# Mutating a nanobody against YoeB

A tryptophan, with its broad aromatic ring, is the most distinctive residue at this site on YoeB, a putative bacterial mRNA interferase. It sits in a strand, among loops that mix nonpolar and charged side chains. The binding effects described here are predicted from computed structures, and none has been measured.

Target sequence: MKRERKRVAIFQPEFREDLRFWGKTERSAAIRVLDLIEAAMRDPLEGPGKPEPLRYLLAGCWSRRVTQEHRLVYRVTDEAIDFLQARYHY

Starting nanobody: QVQLVESGGGLVQAGGSLRLSCAASGFDVGRNLMAWYRQAPGKEREWVAAISDGGGSTKYADSVKGRFTISRDNAKNTVYLQMNSLKPEDTAVYYCYVYLDSDYWGQGTQVTVSA

Backbone model:
């Protein structure tokens, strides 16, 4: 079942740096980040990586687990999903 | 102009039910991810529930799963939170929320659950 209108994905500068980091250091994490993006574009609330709202960044941001220590962080609007970062140090 | 107006709060005994409404204007609730948050006295505002655009996927905080249901009526441009089996720890101001070009919050509606 198709949505009436698809969102676009926006890759912010920090996210693009994080993806480059994963591509250089751990290819499996880079591939997982891409898989999580596809899942978030299909349904921002459900799917892999245990989507959860963030408490201490901005309201409206969601995270999915890339690895135990790292998260994909995104924000959803009518027109877009805004991917903010893919690397987060606990 | 974007507005969110919550209503339906009140005083209720533990075990009771309330239905909150969030009337929205200036954007289409059916095209946006909508959420409810709450803030208890002395605590930070916390997420309660969300409903996605289109297909109506929903998600809930663990503390309210099975008791609360988020829904919407696109014709009325309104989001609802049905709250059942209410507990004193559900006492809070409840806020409707959307992110568009920035964060938008309603004014909040008080829910008080007495023992």
């Amino acid at each position: 079942m198709k949505r009436e209108r698809k969102r676009v994905a926006i890759f912010q500068p920090e996210f693009r740096e994080d993806l480059r980091f994963w591509g250089k250091t751990e290819r499996s994490a880079a591939i997982r980040v891409l898989d999580l993006i596809e899942a978030a574009m299909r349904d921002p609330l459900e799917g892999p990586g245990k989507p959860e709202p963030l408490r201490y960044l901005l309201a409206g941001c969601w995270s999915r687990r890339v690895t135990q220590e790292h998260r994909l962080v995104y924000r959803v609007t009518d027109e877009a999903i805004d991917f903010l970062q893919a690397r987060y140090h606990y | 102009q974007v507005q969110l107006v919550e209503s339906g709060g009140g005083l209720v005994q533990a075990g009771g039910s309330l239905r909150l409404s969030c009337a929205a204007s200036g954007f289409d609730v059916g095209r946006n991810l909508m959420a409810w948050y709450r803030q208890a006295p002395g605590k930070e505002r916390e997420w309660v529930a969300a409903i996605s655009d289109g297909g109506g996927s929903t998600k809930y905080a663990d503390s309210v799963k099975g008791r609360f249901t988020i829904s919407r009526d696109n014709a009325k441009n309104t989001v609802y939170l049905q709250m059942n089996s209410l507990k004193p720890e559900d006492t809070a101001v409840y806020y409707c929320y959307v992110y568009l070009d920035s964060d938008y919050w309603g004014q909040g509606t008080q829910v008080t659950v007495s023992a």

Numbering is sequential along each chain and follows no antibody scheme. Each round mutates the running best, initially the starting nanobody, and is compared with it.

## Round 1: N32D, L33N and S57M

In CDR1, Asn32 hydrogen-bonds to the backbone of target Asp78, and Leu33 rests against target Pro44, Leu45 and Val76. Ser57, in CDR2, hydrogen-bonds to target Asp43 and touches Leu45. Computed binding goes down sharply, and no reliable pose emerges. A carboxylate beside Asp78 and a polar amide on a nonpolar patch are both plausible causes.

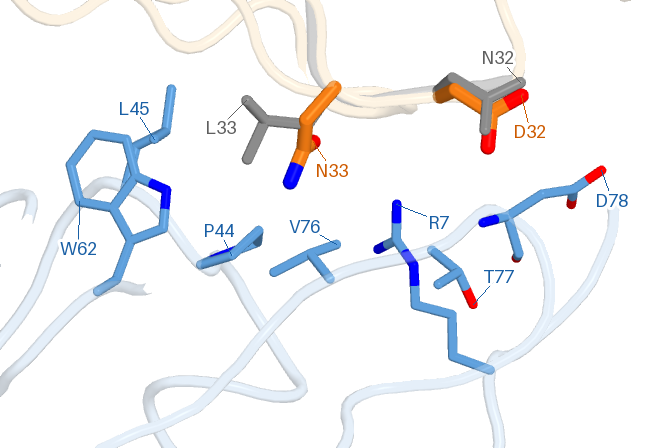
L33N and N32D on the earlier pose near target Leu45, Val76 and Asp78, with old side chains gray, new ones orange and target residues blue. Here and below, any dashes link polar atoms that lie close in one sampled model; the text follows the consensus of the predictions, so the two can differ.

## Round 2: A50Y and S57L

Ala50, in CDR2, lies against target Leu45 and Trp62, while Ser57 bonds to target Asp43. Computed binding is essentially unchanged, and the running best stays. The pose differs, however: Tyr50 meets target Leu57 and Leu58, and the binder's new leucine has no lasting partner. The tyrosine may be too large for the original arrangement.

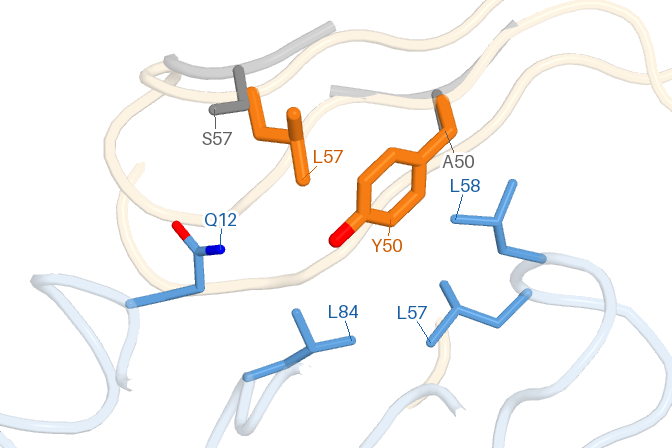
A50Y and S57L near target Leu57 and Leu58, with the old binder laid onto the new pose.

## Round 3: D28T and D103E

Asp28, in CDR1, has no persistent target contact, and Asp103, in CDR3, only grazes target Ala59. The predicted effect is strongly negative, leaving the pose uncertain. Such sparse contacts do not explain the drop.

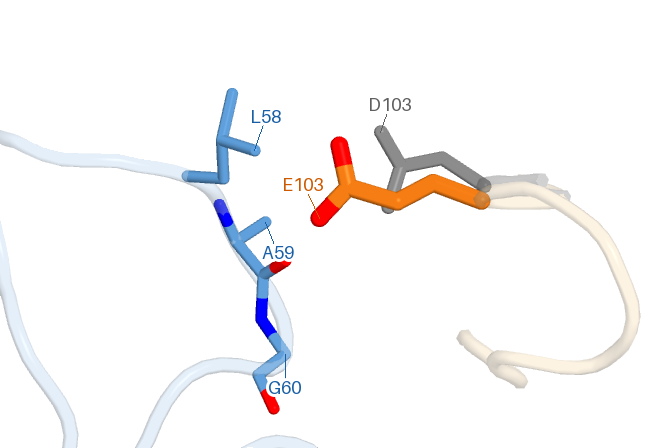
D103E on the earlier pose, near target Leu58, Ala59 and Gly60.

## Round 4: D53A and Y97L

Asp53, in CDR2, forms salt bridges with target Arg3 and Arg7. Tyr97, in CDR3, lies against target Ala59 and Gly60 and hydrogen-bonds to their backbone. Computed binding goes down steeply, without a dependable pose. Neither replacement can make its predecessor's polar interactions, so either could be responsible.

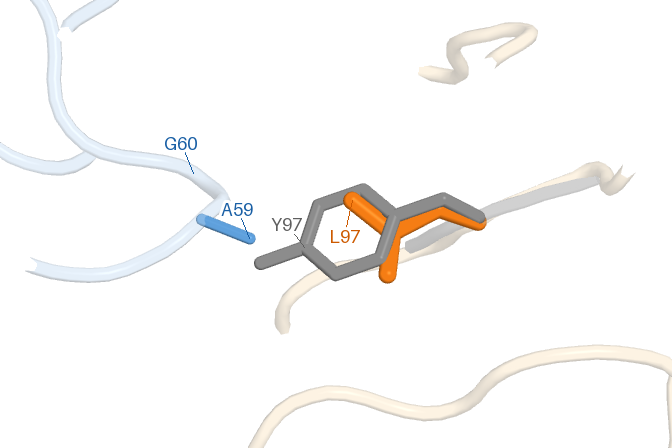
Y97L on the earlier pose, beside target Ala59 and Gly60.

## Round 5: R31E, Y99Q and L100T

Arg31, in CDR1, salt-bridges to target Asp78 but also touches the like-charged Arg5. In CDR3, Tyr99 hydrogen-bonds to target Arg75 and lies along it and Thr77, which Leu100 brushes. The predicted effect is large and negative, and placement becomes unreliable. Glutamate may repel Asp78, while glutamine lacks the ring's broad surface.

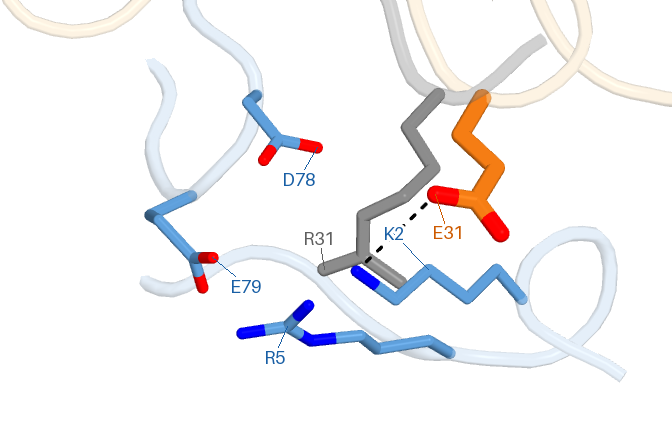
R31E near target Arg5, Asp78 and Glu79.

## Round 6: R31L and S57R

Here the mutations replace the binder's partners for two target aspartates: Arg31 at Asp78 and Ser57 at Asp43. Computed binding goes far down, with no settled pose. Leucine cannot form a salt bridge, and arginine, though complementary to Asp43 in charge, may fit poorly in a serine's place.

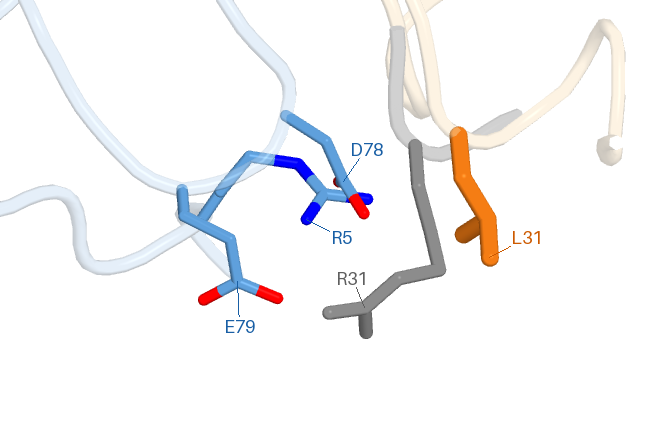
R31L near target Arg5, Asp78 and Glu79.

## Round 7: N32Y and G54Y

Asn32 bonds to the backbone of target Asp78, whereas Gly54, in CDR2, has no regular partner. A strongly negative predicted effect follows, and the pose is unresolved. The rings may crowd the interface, or the loop may need glycine's backbone freedom.

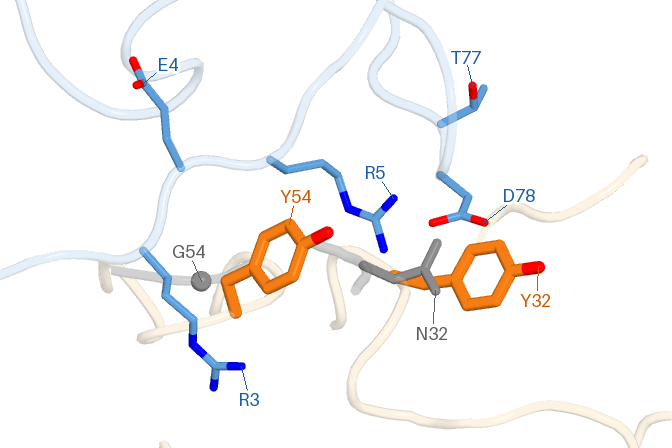
G54Y and N32Y near target Arg3, Arg5 and Asp78.

## Round 8: L33I and G54Y

Leu33 covers target Pro44, Leu45 and Val76, and Gly54 holds no steady contact. Computed binding goes down markedly, and no trustworthy pose remains. Isoleucine is nonpolar but branches nearer the backbone, which could spoil the fit. G54Y is an equally possible cause.

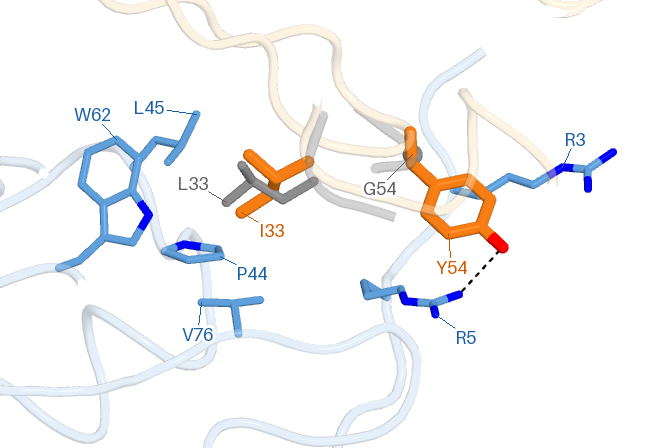
L33I and G54Y near target Arg3, Pro44, Leu45 and Val76.

## Round 9: R31D and T58I

Arg31 pairs with target Asp78, while Thr58, in CDR2, skims target Leu45 and Glu46. The predicted effect is heavily negative, with the binder's position in doubt. As in round 5, an acid at position 31 may repel Asp78, although it is not tested alone.

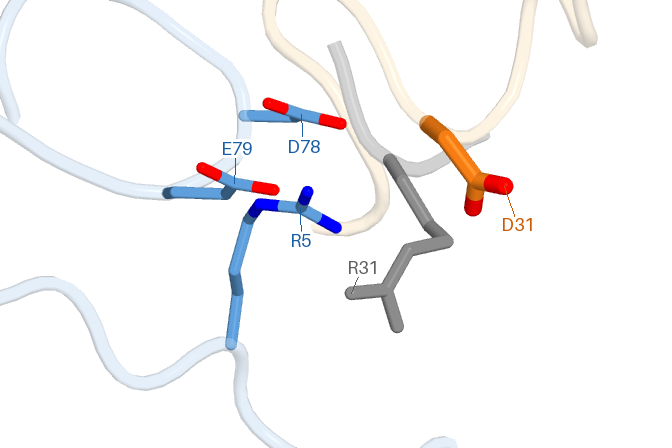
R31D near target Arg5, Asp78 and Glu79.

## Round 10: L33Y and Y97S

Leu33 sits on the target's nonpolar patch around Leu45, and Tyr97 reaches the backbone of target Ala59 and Gly60. Down goes computed binding, by a wide margin, and the pose cannot be trusted. Tyrosine may overfill the first position while serine underfills the second.

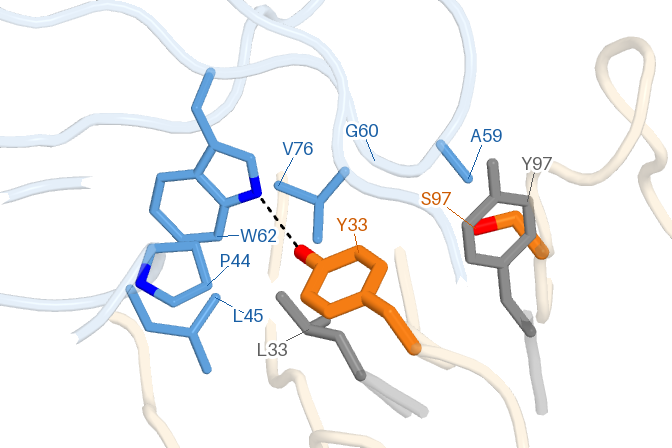
L33Y and Y97S near target Leu45, Ala59, Gly60 and Val76.

## Round 11: Y97G and D103W

Both CDR3 residues face target Ala59, Tyr97 closely and Asp103 marginally. The predicted effect is severely negative, without a credible pose. Glycine probably leaves a gap that a tryptophan elsewhere in the loop cannot fill.

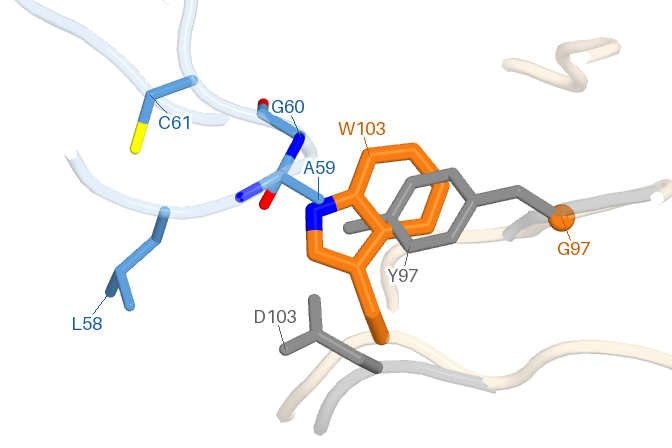
Y97G and D103W on the earlier pose, near target Ala59 and Gly60.

## Round 12: R31N and D53L

Arg31 forms a salt bridge with target Asp78, and Asp53 does so with target Arg3 and Arg7. Computed binding goes down a long way, and the pose is indeterminate. Both replacements are uncharged. As in round 4, the target's arginines lose their acidic partner, a possible shared cause.

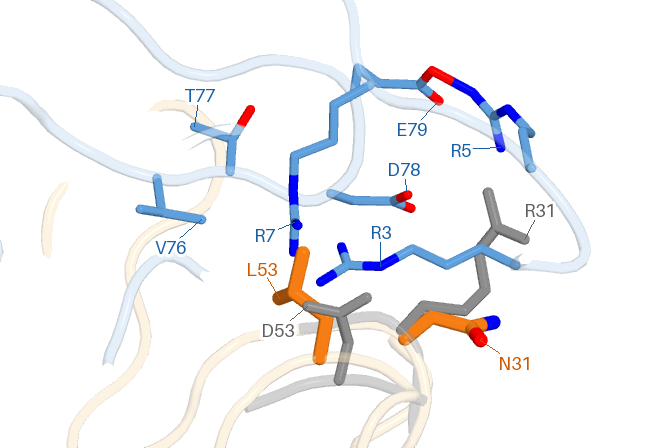
R31N and D53L on the earlier pose, near target Arg3, Arg7 and Asp78.

## Round 13: K59V and Y99W

Lys59, in CDR2, lies against target Trp62 and hydrogen-bonds to the backbone of Pro51. Tyr99 engages target Arg75 and Thr77. The predicted effect is sharply negative, and no clear pose forms. Valine lacks lysine's reach and amino group, and tryptophan lacks tyrosine's hydroxyl, so either may cost a hydrogen bond.

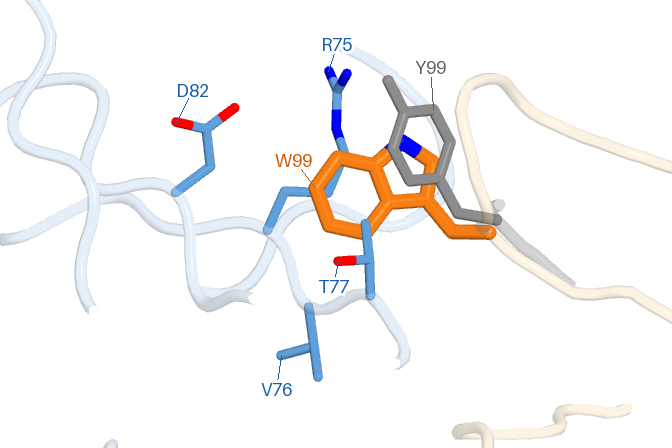
Y99W on the earlier pose, near target Arg75 and Thr77.

## Round 14: S52L and Y97H

Ser52, in CDR2, touches target Leu45, and Tyr97 bonds to the backbone of target Ala59 and Gly60. Computed binding goes up, and both mutations enter the running best.

Leu52 reaches target Pro44 as well as Leu45, and the binder's Lys59 takes up contact with Leu45 as Ala50 loses it. His97 still rests on target Ala59, without the hydrogen bonds. Fuller cover of the nonpolar patch may explain the gain, but neither mutation is isolated.

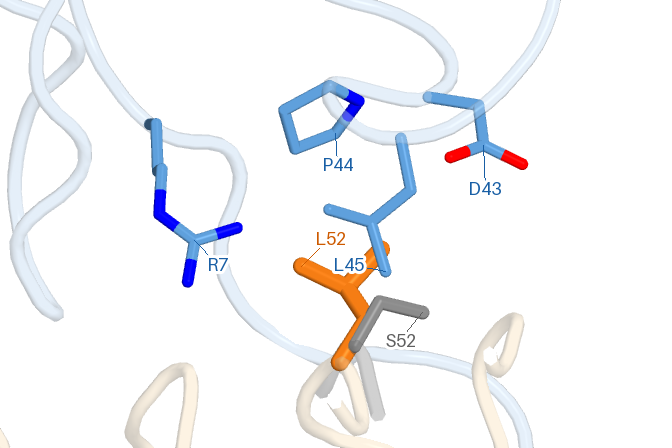
S52L near target Pro44 and Leu45.

## Round 15: A50M and H97G

Ala50 now touches target Trp62, and His97 touches target Ala59. The predicted effect is very negative, with no reliable placement. Methionine may crowd the tryptophan, while glycine again strips the ring from position 97.

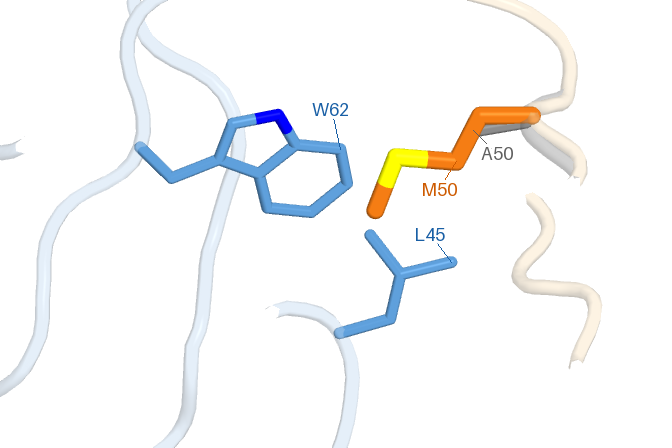
A50M on the earlier pose, beside target Leu45 and Trp62.

## Round 16: G54Y and S57L

Gly54 now grazes target Met1 and Lys2, and Ser57 still bonds to target Asp43 beside Leu45. Computed binding goes down substantially, and the pose is uncertain. Leucine cannot keep that hydrogen bond, but S57L was part of a neutral result in round 2, albeit in another pose. G54Y, which accompanies a large drop each time, is the likelier suspect.

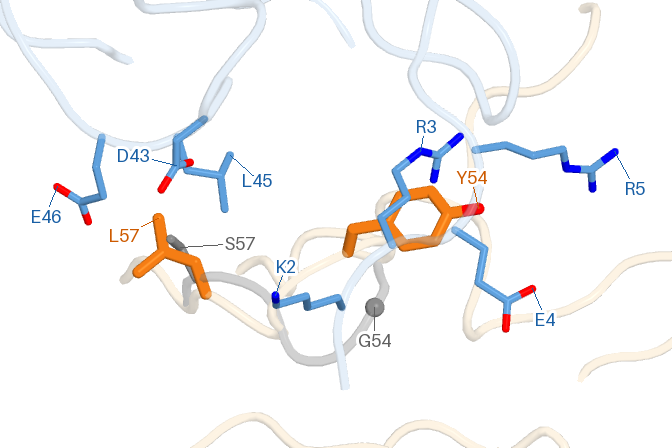
S57L and G54Y on the earlier pose, near target Lys2, Asp43 and Leu45.

## Round 17: R31N and D103S

In the running best, Arg31 lies against target Arg5, no longer bridging to Asp78. Asp103 skims target Ala59 and Gly60. The predicted effect is positive, and both mutations are kept.

Asn31 hydrogen-bonds to target Arg3 through backbone, Ser103 bonds to the backbone of target Ala59, and framework Tyr37 gains contact with target Tyr56. Relief of repulsion from Arg5 and the new bonds may all help. R31N's different showing in round 12 could reflect D53L or the earlier background.

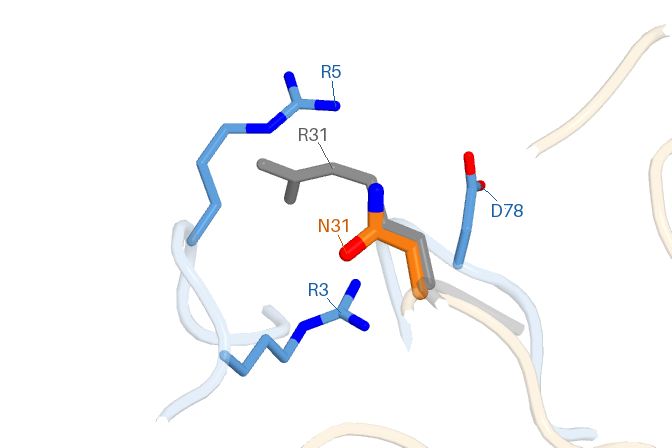
R31N near target Arg3, Arg5 and Asp78.

## Round 18: L52T and H97Y

Leu52 covers target Pro44 and Leu45, while His97 rests on target Ala59. Computed binding goes down greatly, so the running best stays.

Thr52 keeps the same partners, and Tyr97 regains its backbone hydrogen bonds to target Ala59 and Gly60. Elsewhere, the binder's Tyr37 loses target Tyr56 and Ala59, and Ser57 loses Leu45, while Ala50, Leu100 and Trp105 gain contacts. These exchanges do not readily explain so large a drop, but they show that added hydrogen bonds need not improve a prediction.

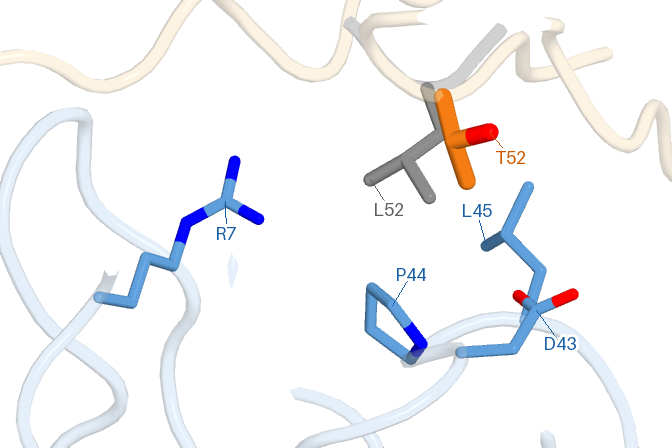
L52T near target Pro44 and Leu45.

## Round 19: N31S, N32S and I51E

Asn31 has a backbone hydrogen bond with target Arg3, and Asn32 now only brushes target Arg7 and Asp78. Ile51, in CDR2, grazes target Leu45. The predicted effect is positive, and all three mutations join the running best.

Ser31 makes a backbone hydrogen bond with target Lys6, and Ser32 bonds to target Asp78, while Glu51 remains marginal. The binder's Asp53 gains a salt bridge to Lys6, although Leu52 loses Leu45. The smaller serines may let CDR1 settle against these charged loops, but the credit cannot be divided.

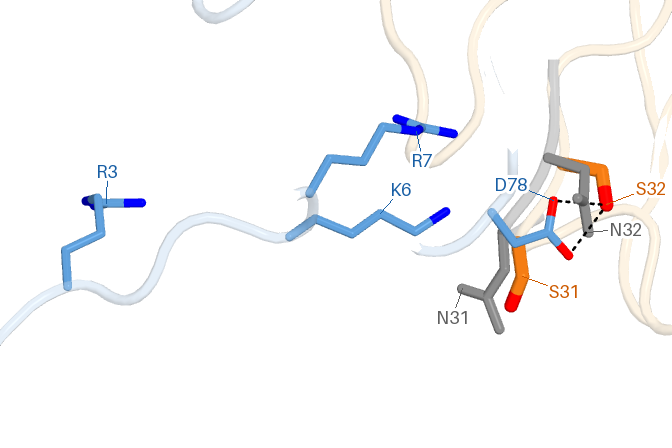
N31S and N32S near target Lys6, Arg7 and Asp78.

## What the target wants

The best design overall is that of round 19, carrying R31S, N32S, I51E, S52L, Y97H and D103S. Its computed binding is far above the start's, and its interface is confidently modelled.

Final nanobody: QVQLVESGGGLVQAGGSLRLSCAASGFDVGSSLMAWYRQAPGKEREWVAAELDGGGSTKYADSVKGRFTISRDNAKNTVYLQMNSLKPEDTAVYYCHVYLDSSYWGQGTQVTVSA

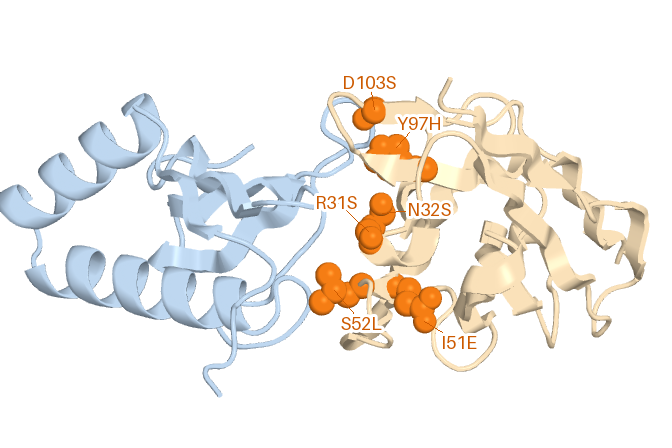
The final complex, with the target pale blue, the binder pale orange and side chains that differ from the start as orange spheres.

The predictions favor well-fitted nonpolar cover for the target's Pro44, Leu45, Val76 and Trp62, supplied by leucines at binder positions 33 and 52, a small Ala50 and framework Trp47. The binder's Lys59 adds its long side chain here and salt-bridges to target Glu46.

Around this patch, they favor small polar residues: serines at 31, 32, 57 and 103, bonding respectively to target Lys6, Asp78, Asp43 and Ala59. An acid at 53 suits target Lys6 and Arg7. Rings suit the remaining CDR3 contacts, with His97 on target Ala59 and Tyr99 on target Arg75 and Thr77. The framework contributes too, with Tyr37, Arg45 and Trp105 against target Tyr56 or Ala59, and Glu44 paired with target Arg55.

The predictions argue against acids at 31, removing the charge at 53, tyrosine at 54, losing the ring at 97, and replacing Leu33 or Tyr99. Because every mutation came with others, these cautions remain inferences from combinations.